The target is a bacterial 2-amino-4-deoxychorismate dehydrogenase.

Target sequence: MKPVRVLGISGSPRRNGNTELLIREFMRGAEAGGHKTELIILAELKISPCTSCGSCQKTGKCIINDDMQLMHKKLLEVDCIVFASPIYFCGVSAQLKSFIDRCQTLWSRKYILKQELISPDKGKRSGYFISTAGNKDYNKVFEGAIFTVKAIFNTLDIKYTGELFFKDMEHKGDILKHPDALKMAFEAGTSLGM

Starting nanobody, numbered sequentially along the chain: QVQLQESGGGLVQAGDSLRLSCAASGRTSSIKVMGWFRQAPGKEREFVAASFLSTYYADSVKGRFTISRNNAKNTVYLQMNSLKPEDTAVYYCVATTGTSFYYGSPSSANAYWGQGTQVTVSS

Modelled complex:
């Protein structure tokens, strides 16, 4: 099994919340599986929303000078991307959505400037989505977030290959009511690249 | 594509046991997770059990149900002991080609579903 580079992106608005604990276990599993891992905590970064200025349609570069400038290259270099976000109003967090919207730069490179973001000879790239929702009984609570994540994965030439979703996660620490949840996250991480 | 064929459902009394089977055919080498969901009348489909590297169970069935898997036959089994009227549902087999887990959640783009088999537990 060939080592891969795994980039985790936590969109949790607070440190040590349920979703952050899950992606940390996933990344711990990936490292135990022999992969190289990096975890980015979006709440610790300065990433302003896209302003719809259109500059990237001409240049392929975003004019906003903040922490997002470092992220476009990372997104193109890795073999696997893991997004994690709690659900707010049937969508991803504002933190993750701002990050995703700033990938308009990559969308413009691909679809407006007609650039090849990823070499066709590169092996398949995979994507995973980890999410929690406070709602106990609404099964469609993740569908909007899934659509959003699939859209950005498609832009990045990434196949949506896995997901971990848990409902009934309203308060910090609620993940401990589900003792198998962290085990599932670890095992999903160890099975990367299989 | 993957096809799933379920069997073993039926009508039983509370306290009885049943064993469900689900055989996968087609492009089975890509299957990572096999498992079971169920849907009671008027309720949403809910997770029951999954077989991956470990086995996983919903809290409502833990200790009573046992999932097992024969990878050579691409078949998953659900041994259901100490059945209760609350277990009455259509039981769906699921197979996923990714490492998808549906604990409390309905959907994955990489999932294949069986047609379902009825389990009815009378009091």
């Amino acid at each position: 099994m060939k080592p891969v580079r795994v980039l985790g992106i936590s969109g949790s608005p607070r440190r040590n919340g349920n979703t952050e604990l899950l992606i940390r276990e996933f990344m711990r599993g990936a490292e135990a599986g022999g992969h190289k891992t990096e975890l980015i905590i979006l709440a610790e970064l300065k990433i302003s929303p896209c302003t719809s200025c259109g500059s990237c349609q001409k240049t392929g570069k975003c004019i906003i000078n903040d922490d997002m400038q470092l992220m476009h290259k990372k997104l193109l270099e890795v073999d696997c991307i893991v997004f994690a976000s709690p659900i707010y109003f049937c969508g991803v967090s504002a933190q993750l959505k701002s990050f995703i919207d700033r990938c308009q730069t990559l969308w413009s490179r691909k679809y407006i400037l007609k650039q090849e973001l990823i070499s066709p000879d590169k092996g398949k790239r995979s994507g995973y989505f980890i999410s929690t929702a406070g709602n106990k009984d609404y099964n469609k609570v993740f569908e909007g977030a899934i659509f959003t994540v699939k859209a950005i994965f498609n832009t990045l030439d990434i196949k949506y290959t896995g997901e971990l979703f848990f409902k009934d996660m309203e308060h910090k620490g609620d993940i401990l009511k589900h003792p198998d949840a962290l085990k599932m996250a670890f095992e999903a991480g160890t099975s990367l690249g299989m | 594509q993957v096809q799933l064929q379920e069997s073993g459902g039926g009508l039983v009394q509370a306290g009885d046991s049943l064993r469900l089977s689900c055989a996968a055919s087609g492009r089975t080498s890509s299957i990572k997770v096999m498992g079971w969901f169920r849907q009671a009348p008027g309720k949403e489909r809910e997770f029951v059990a999954a077989s991956f590297l470990s086995t996983y169970y919903a809290d409502s069935v833990k200790g009573r149900f046992t999932i097992s898997r024969n990878n050579a036959k691409n078949t998953v089994y659900l041994q259901m002991n100490s059945l209760k009227p609350e277990d009455t549902a259509v039981y769906y087999c699921v197979a996923t080609t990714g490492t998808s887990f549906y604990y409390g959640s309905p959907s994955s783009a990489n999932a294949y579903w069986g047609q379902g088999t009825q389990v009815t537990v009378s009091s």

All structures and outcomes here are model predictions, so experiments might show something different.

## Position 106

The first variant changed the nanobody's proline 106 to leucine, in CDR3, and predicted binding was unchanged. Pro106 had rested against the target's Asn139, while leucine found no lasting partner, suggesting that this contact mattered little. The starting design remained the current lead.

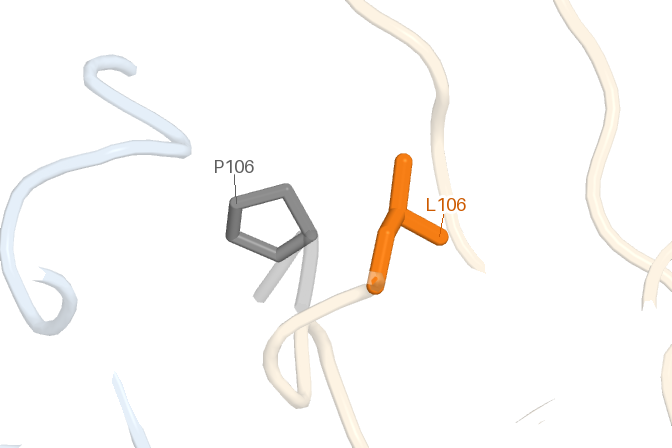
Proline 106 to leucine, with the old side chain in gray and the new in orange; target residues are blue in these close-ups, though none is near enough to appear here. The close-ups each come from a single predicted structure, whose polar contacts are dashed; only those that persist from model to model count as bonds in the text.

## Positions 54 and 104

Mutating serine 54 to threonine in CDR2 and glycine 104 to alanine in CDR3 sharply decreased predicted affinity. Ser54 had hydrogen-bonded to the target's Lys183 and Glu187, and the Gly104 backbone to its Lys167. The variant could not be placed reliably on the target. Either added methyl group may have crowded a tight spot, but their effects could not be separated.

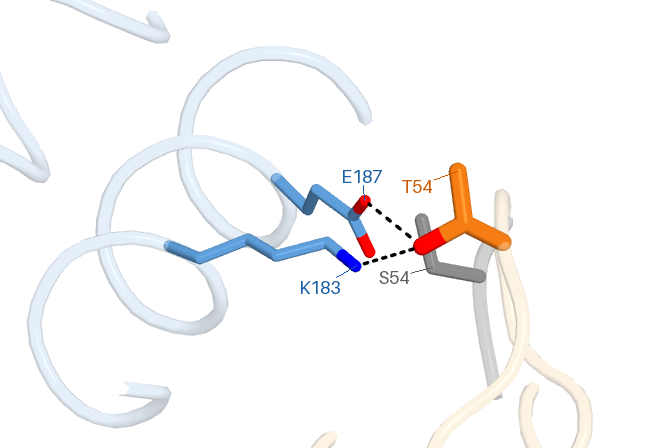
Serine 54 to threonine, with the target's Lys183 and Glu187.

## Positions 56 and 108

With tyrosine 56 to valine in CDR2 and serine 108 to lysine in CDR3, the nanobody was predicted to bind far worse. Tyr56 had covered Asp180, Lys183, Met184 and Glu187 on a target helix and hydrogen-bonded to Glu187. The smaller valine reached only Asp180 and Met184. Ser108 had grazed the target's Glu163, and lysine made no stable contact despite its complementary charge. Poorer coverage of the helix is a plausible cause, though either mutation could have contributed.

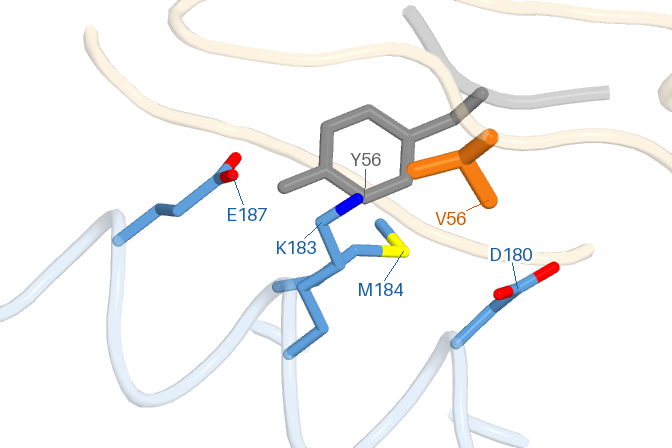
Tyrosine 56 to valine, with the target's Asp180, Lys183, Met184 and Glu187.

## Position 103

Changing CDR3 tyrosine 103 to threonine left predicted affinity about the same. Threonine kept tyrosine's contact with the target's Phe166 and added hydrogen bonds to the backbone of Phe165 and Lys167. The nanobody's Thr99, however, lost its backbone bond to the target's Thr161, so gains and losses may have balanced.

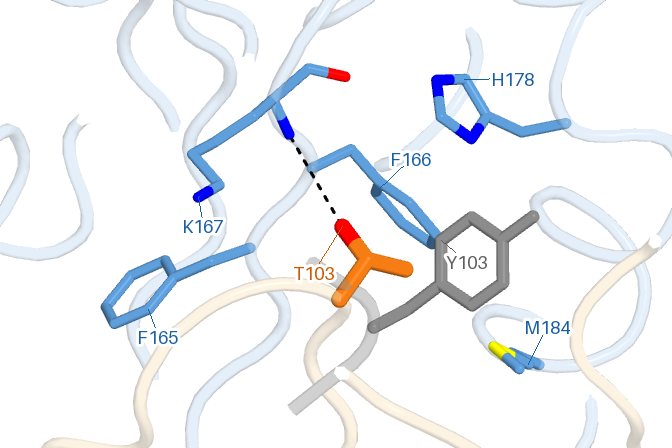
Tyrosine 103 to threonine, with the target's Phe165, Phe166, Lys167, His178 and Met184.

## Position 105

Serine 105 to valine, also in CDR3, made no real difference to predicted binding. Serine had touched the target's Phe142, but the more hydrophobic valine settled against nothing. That contact seemed dispensable.

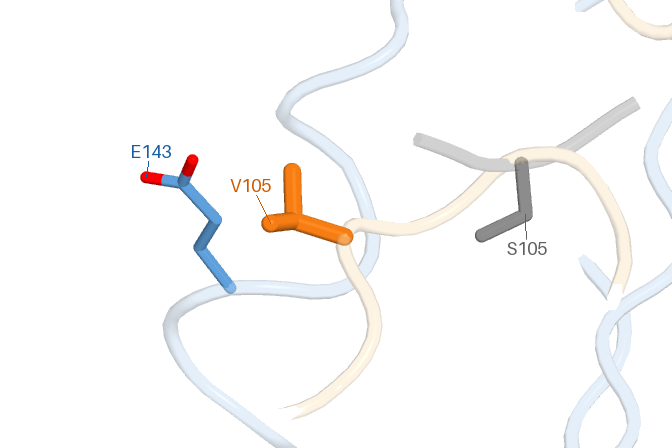
Serine 105 to valine, with the target's Glu143.

## Position 32

The variant carrying lysine 32 to tryptophan in CDR1 underperformed in silico. Lysine had hydrogen-bonded to the backbone of the target's Met194, whereas tryptophan lay against Ser191 and Met194. The nanobody's Phe52 lost its own contact with Ser191, and Thr99 its backbone bond to the target's Thr161. The bulky ring may have displaced more useful interactions.

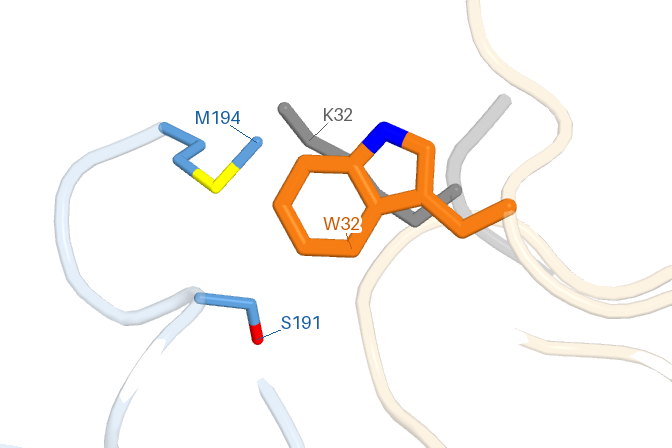
Lysine 32 to tryptophan, with the target's Ser191 and Met194.

## Positions 56 and 99

Combining tyrosine 56 to phenylalanine with threonine 99 to valine in CDR3 increased predicted affinity. Phe56 covered the same helix residues as tyrosine, without the hydrogen bond to the target's Glu187. Val99 kept threonine's backbone bond to the target's Thr161, added backbone bonds to Glu163 and Tyr128, and nestled against Ala188. Nearby, the nanobody's Phe101 gained a backbone bond to the target's Phe165.

CDR3 thus paired more fully with a target strand, an arrangement that valine's preference for strands may have helped. Although the credit could not be divided, both mutations were carried forward as the current lead.

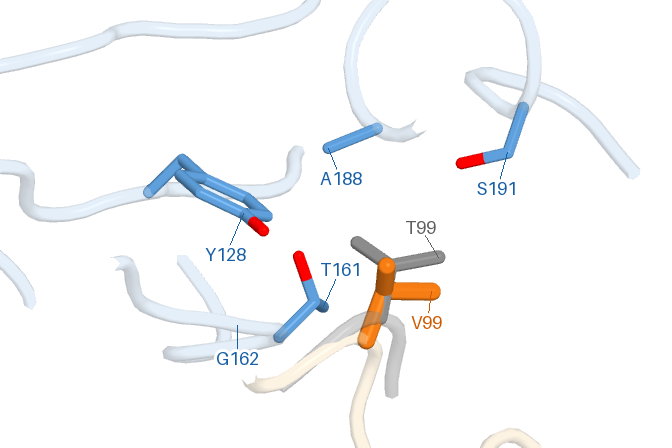
Threonine 99 to valine, with the target's Tyr128, Thr161, Gly162, Ala188 and Ser191.

## Position 106 with alanine

Predicted binding was unchanged by proline 106 to alanine. Proline only brushed the target's Asn139 in the current lead, and alanine had no persistent contact, so there was apparently little to lose. The mutation was not kept.

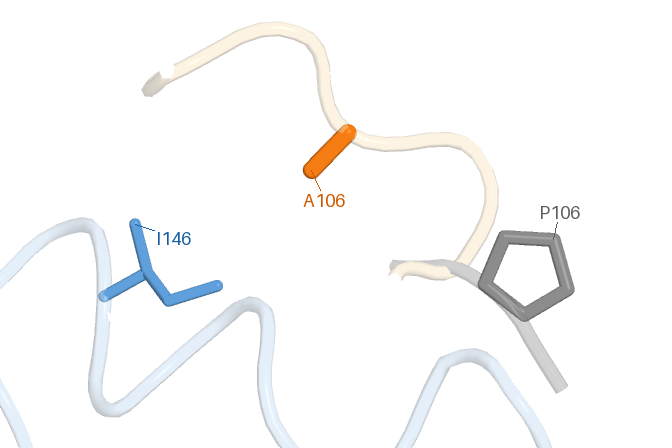
Proline 106 to alanine, with the target's Ile146.

## Position 56 with methionine

Mutating phenylalanine 56 to methionine reduced predicted binding. Methionine kept the target's Asp180 and Met184 and reached Phe166 and Ala181, but gave up Lys183 and Glu187, as valine had. The nanobody's Tyr57 also lost its backbone bond to the target's Asp180. A flat ring probably suited this helix face better than a flexible chain.

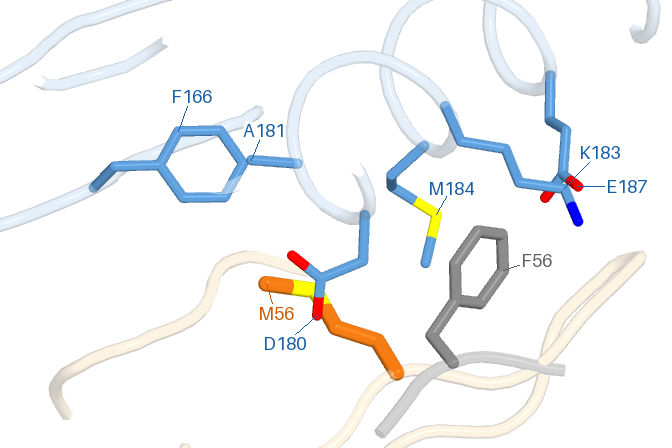
Phenylalanine 56 to methionine, with the target's Phe166, Asp180, Ala181, Lys183, Met184 and Glu187.

## Position 98

Glycine 98 to leucine, in CDR3, produced a large increase in predicted affinity. Glycine had hardly reached the target's Thr161, while leucine sat against both Tyr160 and Thr161. The nanobody's Val99 also gained packing with the target's Tyr128, and Leu53 with Ser191. Adding a side chain probably filled unused space and may have steadied the loop beside the strand. This variant became the current lead.

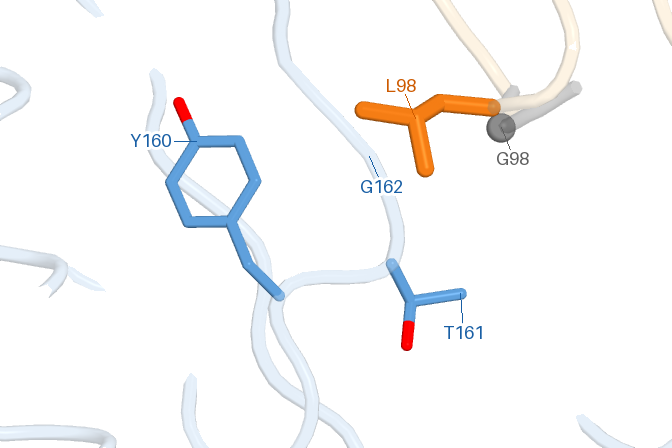
Glycine 98 to leucine, with the target's Tyr160, Thr161 and Gly162.

## Positions 54 and 105

A variant with serine 54 to asparagine and serine 105 to tyrosine was predicted to bind about as well as the current lead. Asn54 preserved serine's hydrogen bonds to the target's Glu187. Tyr105 turned faint contacts into packing with the target's Asn139 and a backbone bond to Lys167. Possibly offsetting this, the nanobody's Thr55 lost its bond to the target's Lys183, and Lys62 came close to that same positive charge. Neither mutation was kept.

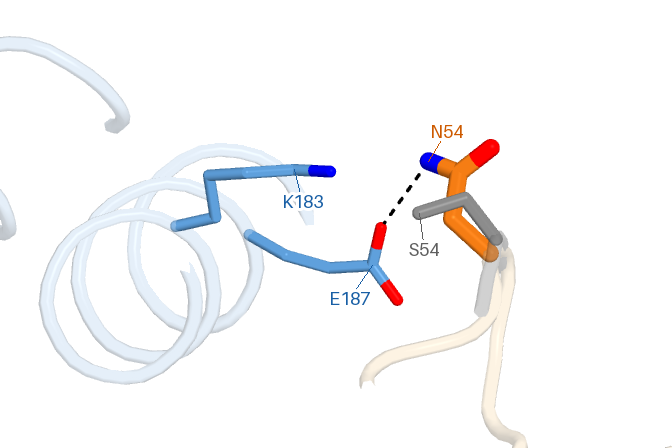
Serine 54 to asparagine, with the target's Lys183 and Glu187.

## Position 56 with tyrosine

Reverting phenylalanine 56 to tyrosine greatly decreased predicted affinity. The hydroxyl again hydrogen-bonded to the target's Glu187, but the ring no longer lay against that residue. The nanobody's Leu53 also lost its backbone bond to Glu187 and its contact with the target's Ser191. Accommodating the hydroxyl may have shifted CDR2. This single mutation showed that phenylalanine was favored in the current lead, even though tyrosine offered an extra bond.

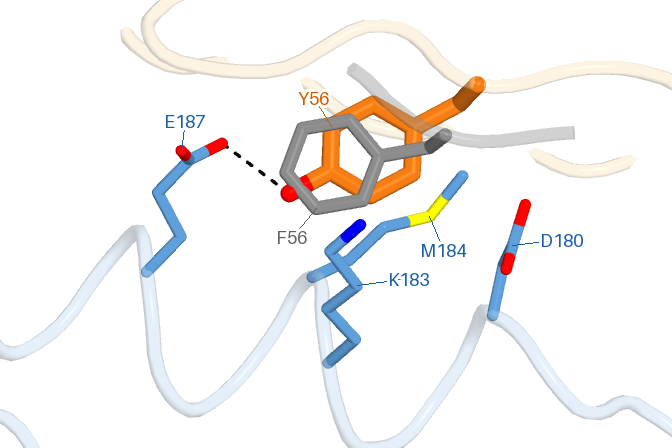
Phenylalanine 56 to tyrosine, with the target's Asp180, Lys183, Met184 and Glu187.

## Positions 52 and 57

Together, phenylalanine 52 to aspartate and tyrosine 57 to asparagine, both in CDR2, badly underperformed in silico. Phe52 had leaned on the target's Glu187 and Ser191, and the Tyr57 backbone had bonded to its Asp180. No trustworthy binding arrangement emerged for the variant. Aspartate could have been repelled by Glu187, though the loss of either ring might also explain the result.

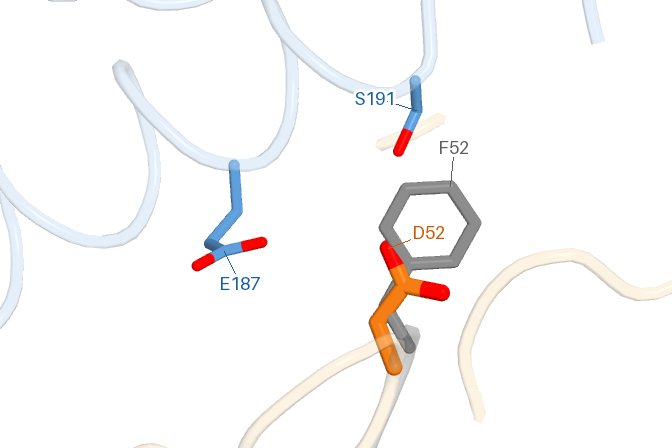
Phenylalanine 52 to aspartate, with the target's Glu187 and Ser191.

## Position 106 with alanine again

Proline 106 to alanine, now alongside Leu98, improved predicted binding. Proline had no consistent partner in this background, but alanine tucked against the target's Phe165 and Lys167. The nanobody's Ser100 gained contacts with the target's Glu163, and Tyr103 with Met169. Since the same mutation had been neutral earlier, relaxing the backbone may have helped only once Leu98 was in place. The variant became the current lead.

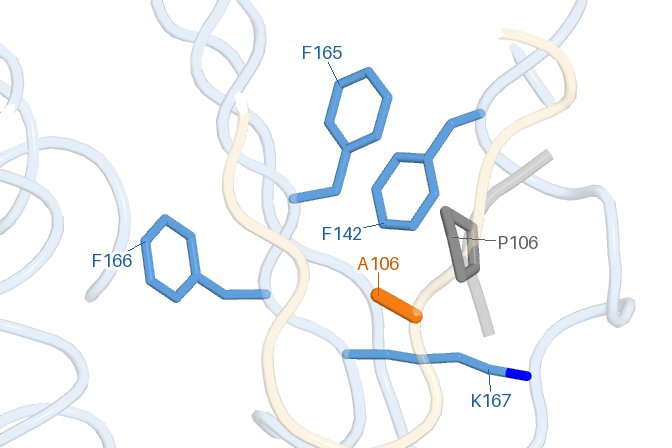
Proline 106 to alanine, with the target's Phe142, Phe165, Phe166 and Lys167.

## Position 98 with asparagine

Changing leucine 98 to asparagine left predicted affinity roughly level. Asparagine lost the target's Tyr160 but stayed against Thr161 and hydrogen-bonded to its backbone. The nanobody's Val99 lost its backbone bonds to the target's Thr161 and Glu163, and the contacts do not fully explain why that cost so little. Leucine was retained, but hydrophobicity did not seem essential here.

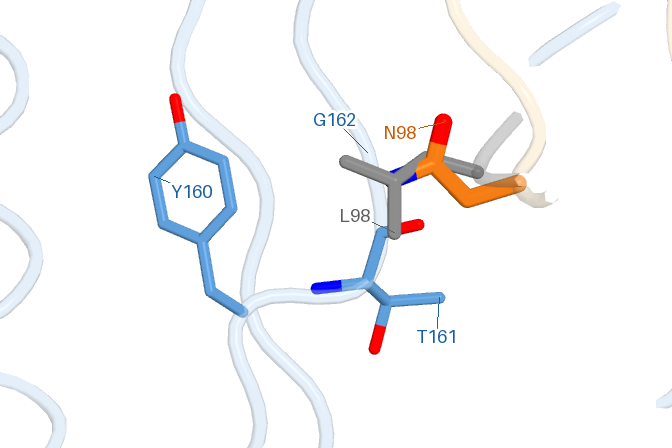
Leucine 98 to asparagine, with the target's Tyr160, Thr161 and Gly162.

## What the predictions favor

The best design overall carried tyrosine 56 to phenylalanine, glycine 98 to leucine, threonine 99 to valine and proline 106 to alanine. It was predicted to bind far better than the start, with a confidently modelled interface.

Final sequence: QVQLQESGGGLVQAGDSLRLSCAASGRTSSIKVMGWFRQAPGKEREFVAASFLSTFYADSVKGRFTISRNNAKNTVYLQMNSLKPEDTAVYYCVATTLVSFYYGSASSANAYWGQGTQVTVSS

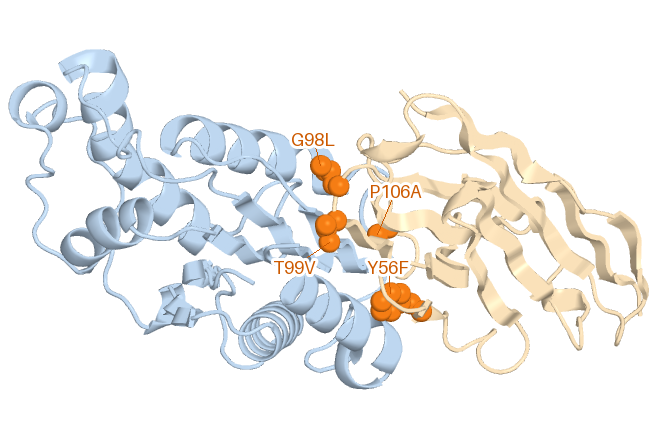
The final complex, with the target in pale blue, the nanobody in pale orange and the side chains that differ from the start as orange spheres.

The predictions favor a binder that holds a target strand and its neighboring helix at once. Along the strand, the nanobody's Val99, Phe101 and Tyr103 paired their backbones with the target's Thr161 through Lys167, while their side chains met Ala188, Leu164, Met184 and Phe166. Binder position 98 favored a side chain that reached the target's Thr161, with leucine and asparagine both serving. Alanine at 106 helped in the Leu98 background, while 103 and 105 tolerated the substitutions tried.

On the helix, the predictions favor phenylalanine at binder position 56, spread across the target's Lys183, Met184 and Glu187. Beside it, Phe52 supplied packing, and serine or asparagine at 54 hydrogen-bonded to Glu187.

The predictions argue against methionine or tyrosine at 56, tryptophan at 32 and a return to glycine at 98. Valine at 56, threonine at 54, alanine at 104, lysine at 108, aspartate at 52 and asparagine at 57 also warrant caution, although each was seen only as part of a pair.